Biochemist: The target is a bacterial SRPBCC domain-containing protein: MYQIETGIEITASPEHVWSILMDFPAYPQWNPFIRSLSGVAKPGEKLRATIQPEKRRAMTFRPRVLTATDQQELRWLGRLGFPGLFDGQHYFQLAALSNGYTRFTQGEQFSGILVGMFISSMAAATKAGFHAMNQALKNRAEANDHIGHAHDDISKEWY

The starting design is a 90-residue minibinder: GIDDNVNAEDDDEFVDPTEEELADAAEVEAARAAAGTPAGRERAIRLILRRTLKKLERFDAVLQGNNDYNPHKDPEVLARIERIIDEWLQ

Predicted complex (target, then binder):
Amino acid sequence: MYQIETGIEITASPEHVWSILMDFPAYPQWNPFIRSLSGVAKPGEKLRATIQPEKRRAMTFRPRVLTATDQQELRWLGRLGFPGLFDGQHYFQLAALSNGYTRFTQGEQFSGILVGMFISSMAAATKAGFHAMNQALKNRAEANDHIGHAHDDISKEWY
Amino acid sequence: GIDDNVNAEDDDEFVDPTEEELADAAEVEAARAAAGTPAGRERAIRLILRRTLKKLERFDAVLQGNNDYNPHKDPEVLARIERIIDEWLQ
Repeated sequence: MYQIETGIEITASPEHVWSILMDFPAYPQWNPFIRSLSGVAKPGEKLRATIQPEKRRAMTFRPRVLTATDQQELRWLGRLGFPGLFDGQHYFQLAALSNGYTRFTQGEQFSGILVGMFISSMAAATKAGFHAMNQALKNRAEANDHIGHAHDDISKEWY
Repeated sequence: GIDDNVNAEDDDEFVDPTEEELADAAEVEAARAAAGTPAGRERAIRLILRRTLKKLERFDAVLQGNNDYNPHKDPEVLARIERIIDEWLQ
């Protein structure tokens, strides 16, 4: 098994961060990596996810939800071919910090007999996509709603 | 036999599949329909493996920045795929 995991601290409550993560129709407005996401966030349900690493062709997946625990975890499973060839579990996790803010963790667990042949070449682009999403989530969660998206020409300065 | 593997859900899709990828998908679907015999099941399994490996090769190439890569036109990759399938089904 191979795992890619990233994290970021967000100065917003877990409730607020979760509300952004679960608002699937809004993903095209803010998410630079998961360009769209649709379906029902409920165990056993299938989602439709369009993934686009920077400067790459978009790819669509139809994973199945494994876990959807309010304000704690959304986890889904994607499989290519049949079980055990190339399986991926993608997850979002929230933990409350002692100050009431949020640690957001995003990762993917890869398993299957074909993973070793491909994962070393795939890992860098995948991890970069997670970092870009993490920062975009942080920016959206921390913005005031009347200020947070009005200044596109200065967005690269508040980094 | 165990038909669970040949009838497994959850295929991925690429945005803008090539004509070869569409033909592969149609061939797999026909083979799934004929997988009720041991010979039909083995053929379906081989086709699913072949399609999956080609999709992974294209996905990998896209991640490396080659958006136009077509594994159907790469005889070295196709030969490697056949060797992997043969080894795996031993």

Where do they meet?

Structural biologist: All structures and binding effects here are computed predictions, not measurements. The binder's second helix lies across a hydrophobic patch that includes target L80, F82, L85, L114, F118 and M122. A short binder strand pairs with the backbone of target T60, while acidic binder residues form salt bridges with target arginines.

Biochemist: What does the first step, I48W, do?

Structural biologist: It scores below the starting design. In the second helix, tryptophan meets the same target G81 and F82 as isoleucine, but binder I45 loses target F82 and binder L49 loses target L85. The larger ring may crowd its neighbours.

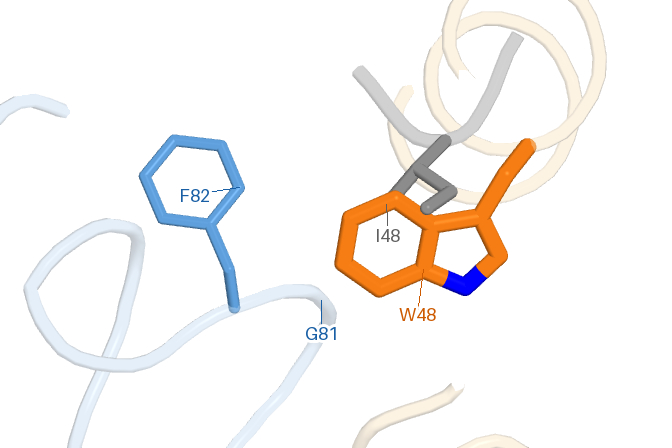
I48W beside target G81 and F82, with the old side chain gray, the new one orange and target residues blue. Throughout, dashed lines are the polar contacts of just the one model drawn; the text counts only contacts that most of the models share.

Biochemist: And E13P/F14L/D60P?

Structural biologist: Predicted affinity is about the same, so the incumbent, our best design so far, stays. The pose shifts. Binder P13 gives up salt bridges to target R48 and R62 and the backbone bond to T60, binder residue 14 moves from target M59 to R62, and binder P60 has no lasting partner. The contacts don't explain why these losses cost so little.

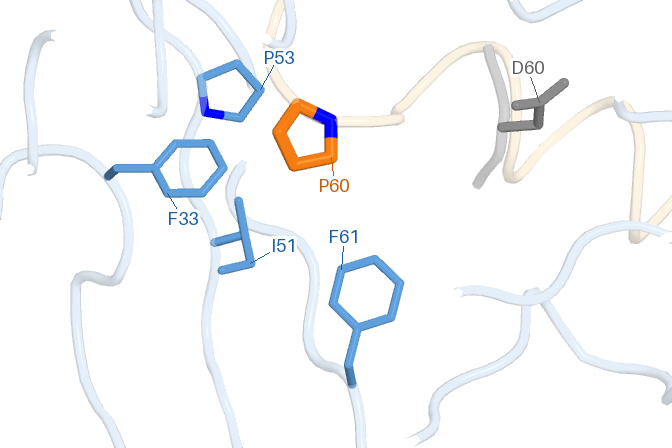
D60P with target F33, I51, P53 and F61, the old binder laid onto the new pose.

Biochemist: How does T52V fare?

Structural biologist: The modelled interface deteriorates sharply. Binder T52, in the second helix, rests against target L80, G81 and L85, whereas the variant cannot be placed reliably. Valine is similar in size, so the hydroxyl may matter, though no hydrogen bond to the target confirms that.

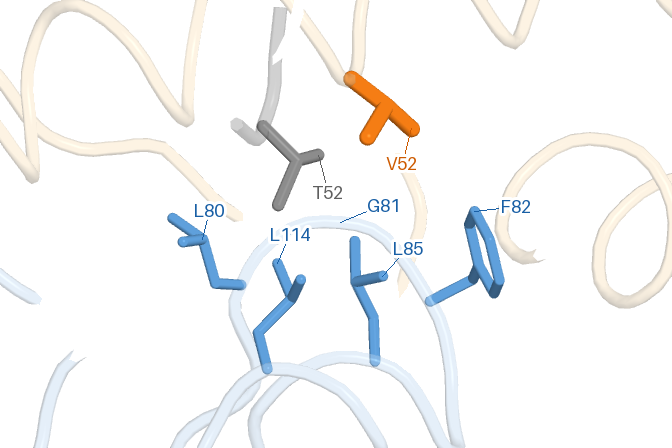
T52V among target L80, G81, F82, L85 and L114.

Biochemist: What about D60Y, further along that helix?

Structural biologist: It is expected to reduce affinity. Tyrosine keeps aspartate's contact with target F118 and its hydrogen bond to S121, but loses M122, while binder L63 leaves target A125. The ring probably fits this spot less well than a short side chain.

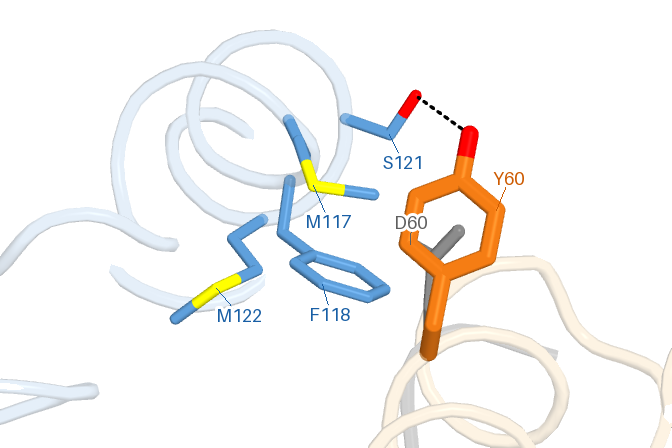
D60Y beside target M117, F118, S121 and M122.

Biochemist: And D60P alone?

Structural biologist: It scores below the incumbent. The contacts with target F118, S121 and M122 vanish, and the binder adopts a different pose. Proline lacks a backbone NH and may distort the helix, although why the earlier triple mutant tolerates it is unclear.

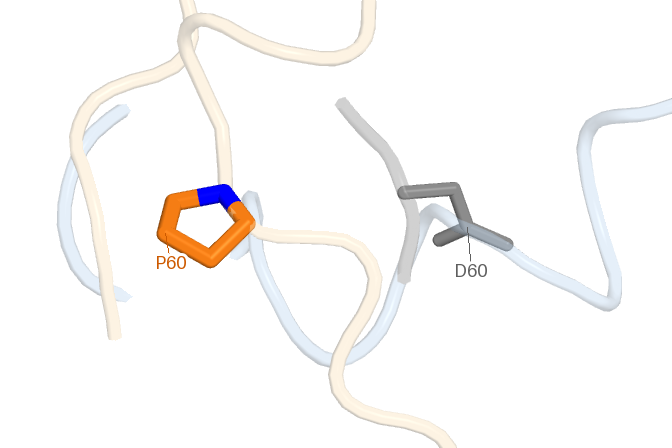
D60P, with the old binder laid onto the new pose.

Biochemist: What happens with R80L, in the third helix?

Structural biologist: Predicted affinity is much lower. Binder R80 has no persistent contact with the target, yet leucine leaves the binding pose uncertain. The arginine might support the binder's own fold; the interface offers no explanation.

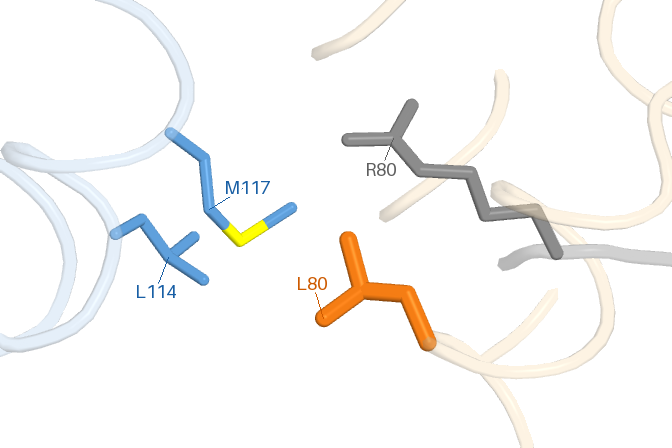
R80L near target L114 and M117, the variant laid onto the earlier design's pose.

Biochemist: How about D12F, in the strand?

Structural biologist: The modelled interface improves greatly, and this becomes the incumbent. Aspartate holds a charge against hydrophobic target F61 and L80. Phenylalanine keeps both partners and adds target M59, probably a better match for that greasy surface. Next door, binder D11 gains contact with target G78 and a backbone hydrogen bond to R79.

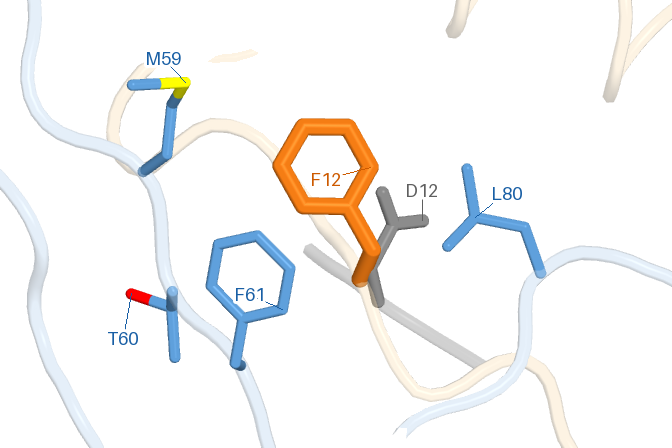
D12F beside target M59, T60, F61 and L80.

Biochemist: On that background, what does D10E/E13T/L56Y do?

Structural biologist: It scores far below the incumbent. Binder Y56 keeps leucine's hydrophobic partners and adds a hydrogen bond to the target L80 backbone, and binder T13 still pairs with target T60. But the pose shifts: binder residue 10 loses target L80 and G81, and binder D11 loses its backbone pairing with target R79. No single mutation can be blamed.

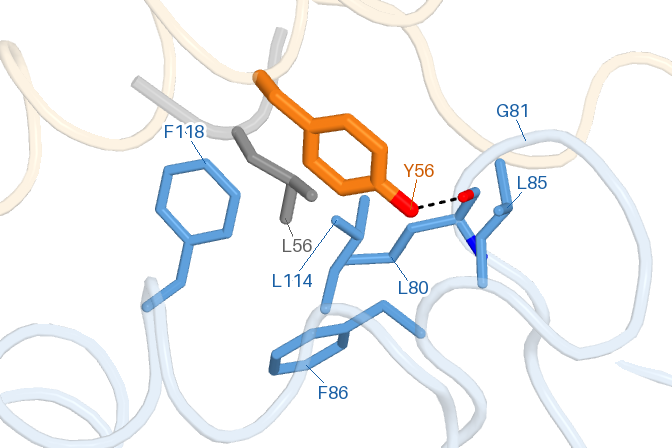
L56Y among target L80, G81, L85, F86, L114 and F118.

Biochemist: And W88L?

Structural biologist: Predicted affinity is higher, so it is carried forward with D12F. Either side chain at this third-helix position touches target I113, and elsewhere binder D10 gains packing against target G81. Leucine may fit more easily here, but the contacts say little about why.

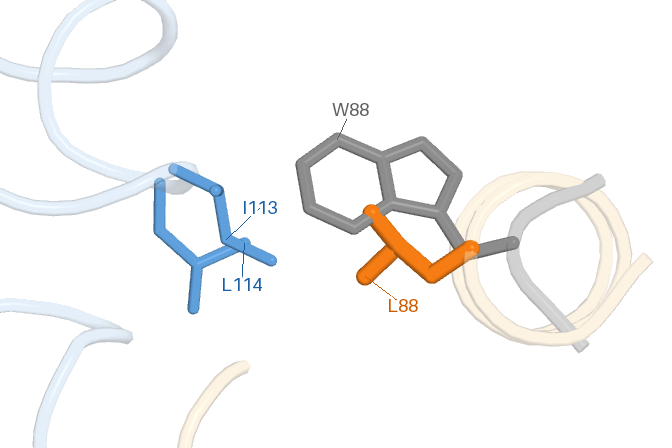
W88L beside target I113 and L114.

Biochemist: What comes of N5I/Q64Y/G65W?

Structural biologist: Together they are expected to reduce affinity substantially. Binder residue 5 stays on target F82, but binder Y64 loses glutamine's hydrogen bond to the target S121 backbone. Binder W65 reaches target F118 as binder E57 loses it. Replacing a loop glycine could strain the turn after the helix, though this step doesn't isolate that.

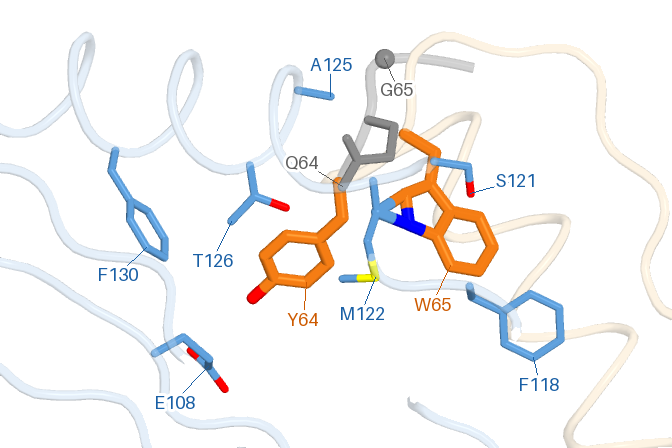
Q64Y/G65W near target F118, S121, M122 and A125, the old binder laid onto the new pose.

Biochemist: What does L56F do?

Structural biologist: The modelled interface deteriorates badly. Phenylalanine meets the same target L80, F86, L114 and F118 as leucine, but binder D10 and I48 lose their packing against target G81, and binder A8 leaves target F82. Along with the tyrosine variant, this suggests a pocket too tight for an aromatic ring.

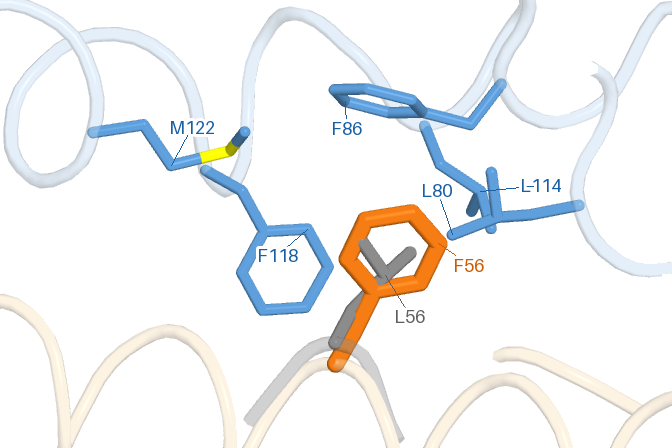
L56F among target L80, F86, L114, F118 and M122.

Biochemist: And D10F/D11N/L49N?

Structural biologist: Predicted affinity is far lower. In the binder's loop, F10 loses the hydrogen bond to target G81, while binder N11 loses the salt bridge to target K46 and the backbone pairing with R79. On the helix, binder N49 gives up target L85 and only grazes F82. Lost charge and lost hydrophobic packing could both contribute.

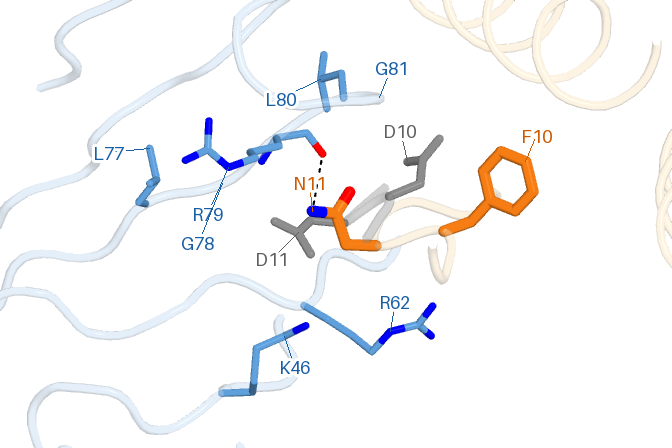
D10F/D11N near target K46, R62, G78, R79, L80 and G81.

Biochemist: How does L49I compare?

Structural biologist: It scores level with the incumbent and is not kept. Isoleucine retains target L85 and adds F82, while binder T52 loses target G81. Either aliphatic side chain seems adequate here.

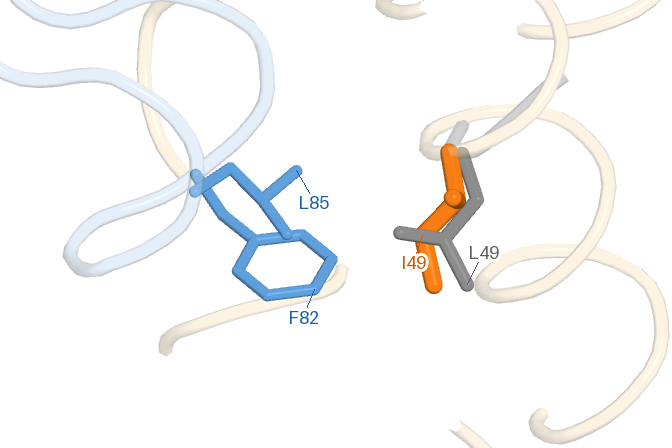
L49I beside target F82 and L85.

Biochemist: What about E9H/F14I/Q64R?

Structural biologist: That combination scores far below the incumbent. Binder residue 9 is peripheral before and after, binder residue 14 trades target M59 for R57, and binder R64 loses the hydrogen bond to the target S121 backbone. A more positive binder may also suit this arginine-rich site poorly, but the effects can't be separated.

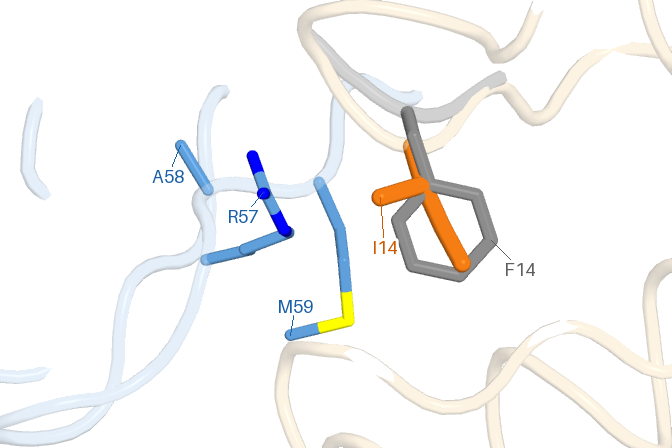
F14I beside target R57, A58 and M59.

Biochemist: And D4F/E57Y/F59M?

Structural biologist: The set is expected to enhance affinity and joins the incumbent. Binder F4 reaches target F82, where aspartate has no regular partner, and binder I2 settles against target F82, L85 and I113. Binder Y57 keeps target F118, while binder M59 keeps target M122 but loses target M59 and F61. Extra hydrophobic cover from the binder's N-terminus is a plausible reason, though the credit belongs to the set.

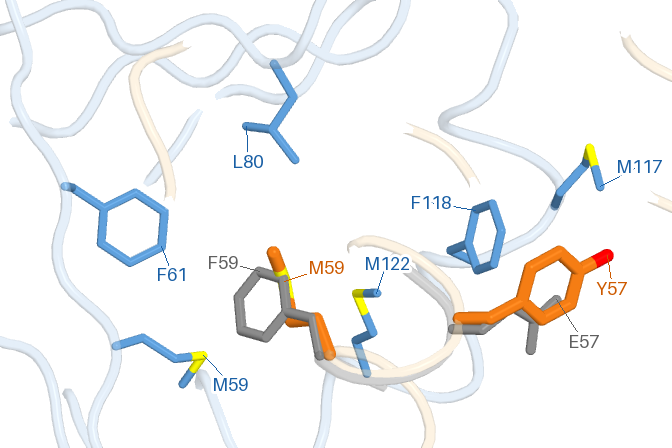
E57Y/F59M near target M59, F61, L80, M117, F118 and M122.

Biochemist: What does R58I do?

Structural biologist: Predicted affinity is essentially unchanged, and the incumbent stays. Isoleucine removes a second-helix positive charge close to target R57 and only brushes that residue. Target R57 gains a salt bridge with binder E21 but loses one with binder D68, so the changes may cancel.

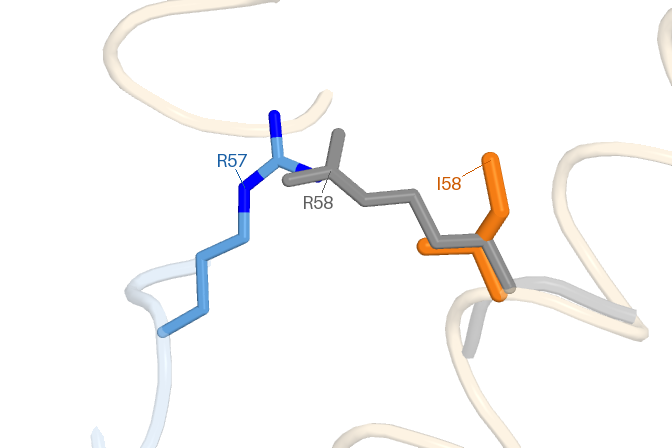
R58I beside target R57.

Biochemist: Which design is best overall?

Structural biologist: The one carrying D4F/D12F/E57Y/F59M/W88L, which scores far above the start and has a confidently predicted interface: GIDFNVNAEDDFEFVDPTEEELADAAEVEAARAAAGTPAGRERAIRLILRRTLKKLYRMDAVLQGNNDYNPHKDPEVLARIERIIDELLQ

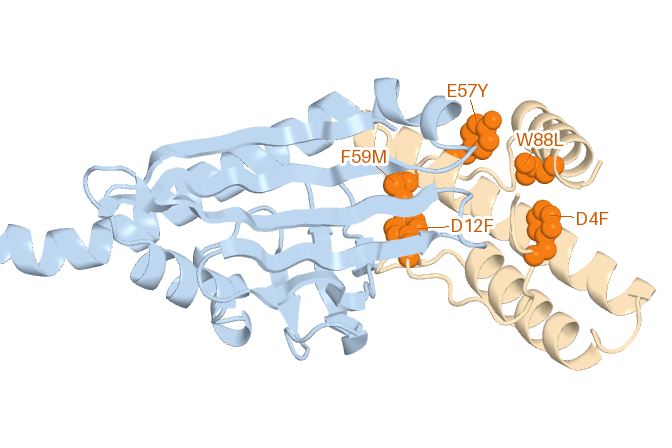
The final complex, with the target pale blue, the binder pale orange and side chains that differ from the start as orange spheres.

Biochemist: So what does this target want from a binder?

Structural biologist: The predictions favor hydrophobic side chains of the right size, bordered by polar contacts. The clearest case is phenylalanine at binder position 12, against target M59, F61 and L80. Around it, they favor keeping binder D10, D11 and E13 for hydrogen bonds and salt bridges, and F14 for packing, though those positions change only in combinations.

On the binder's helices, they favor isoleucine at 48, leucine or isoleucine at 49, threonine at 52, leucine at 56 and 88, and aspartate at 60. Binder F4, Y57 and M59 are favored as a group. They argue against the larger aromatics tried at binder positions 48, 56 and 60, proline alone at 60, valine at 52, and leucine in place of binder R80, even though that arginine makes no lasting contact with the target.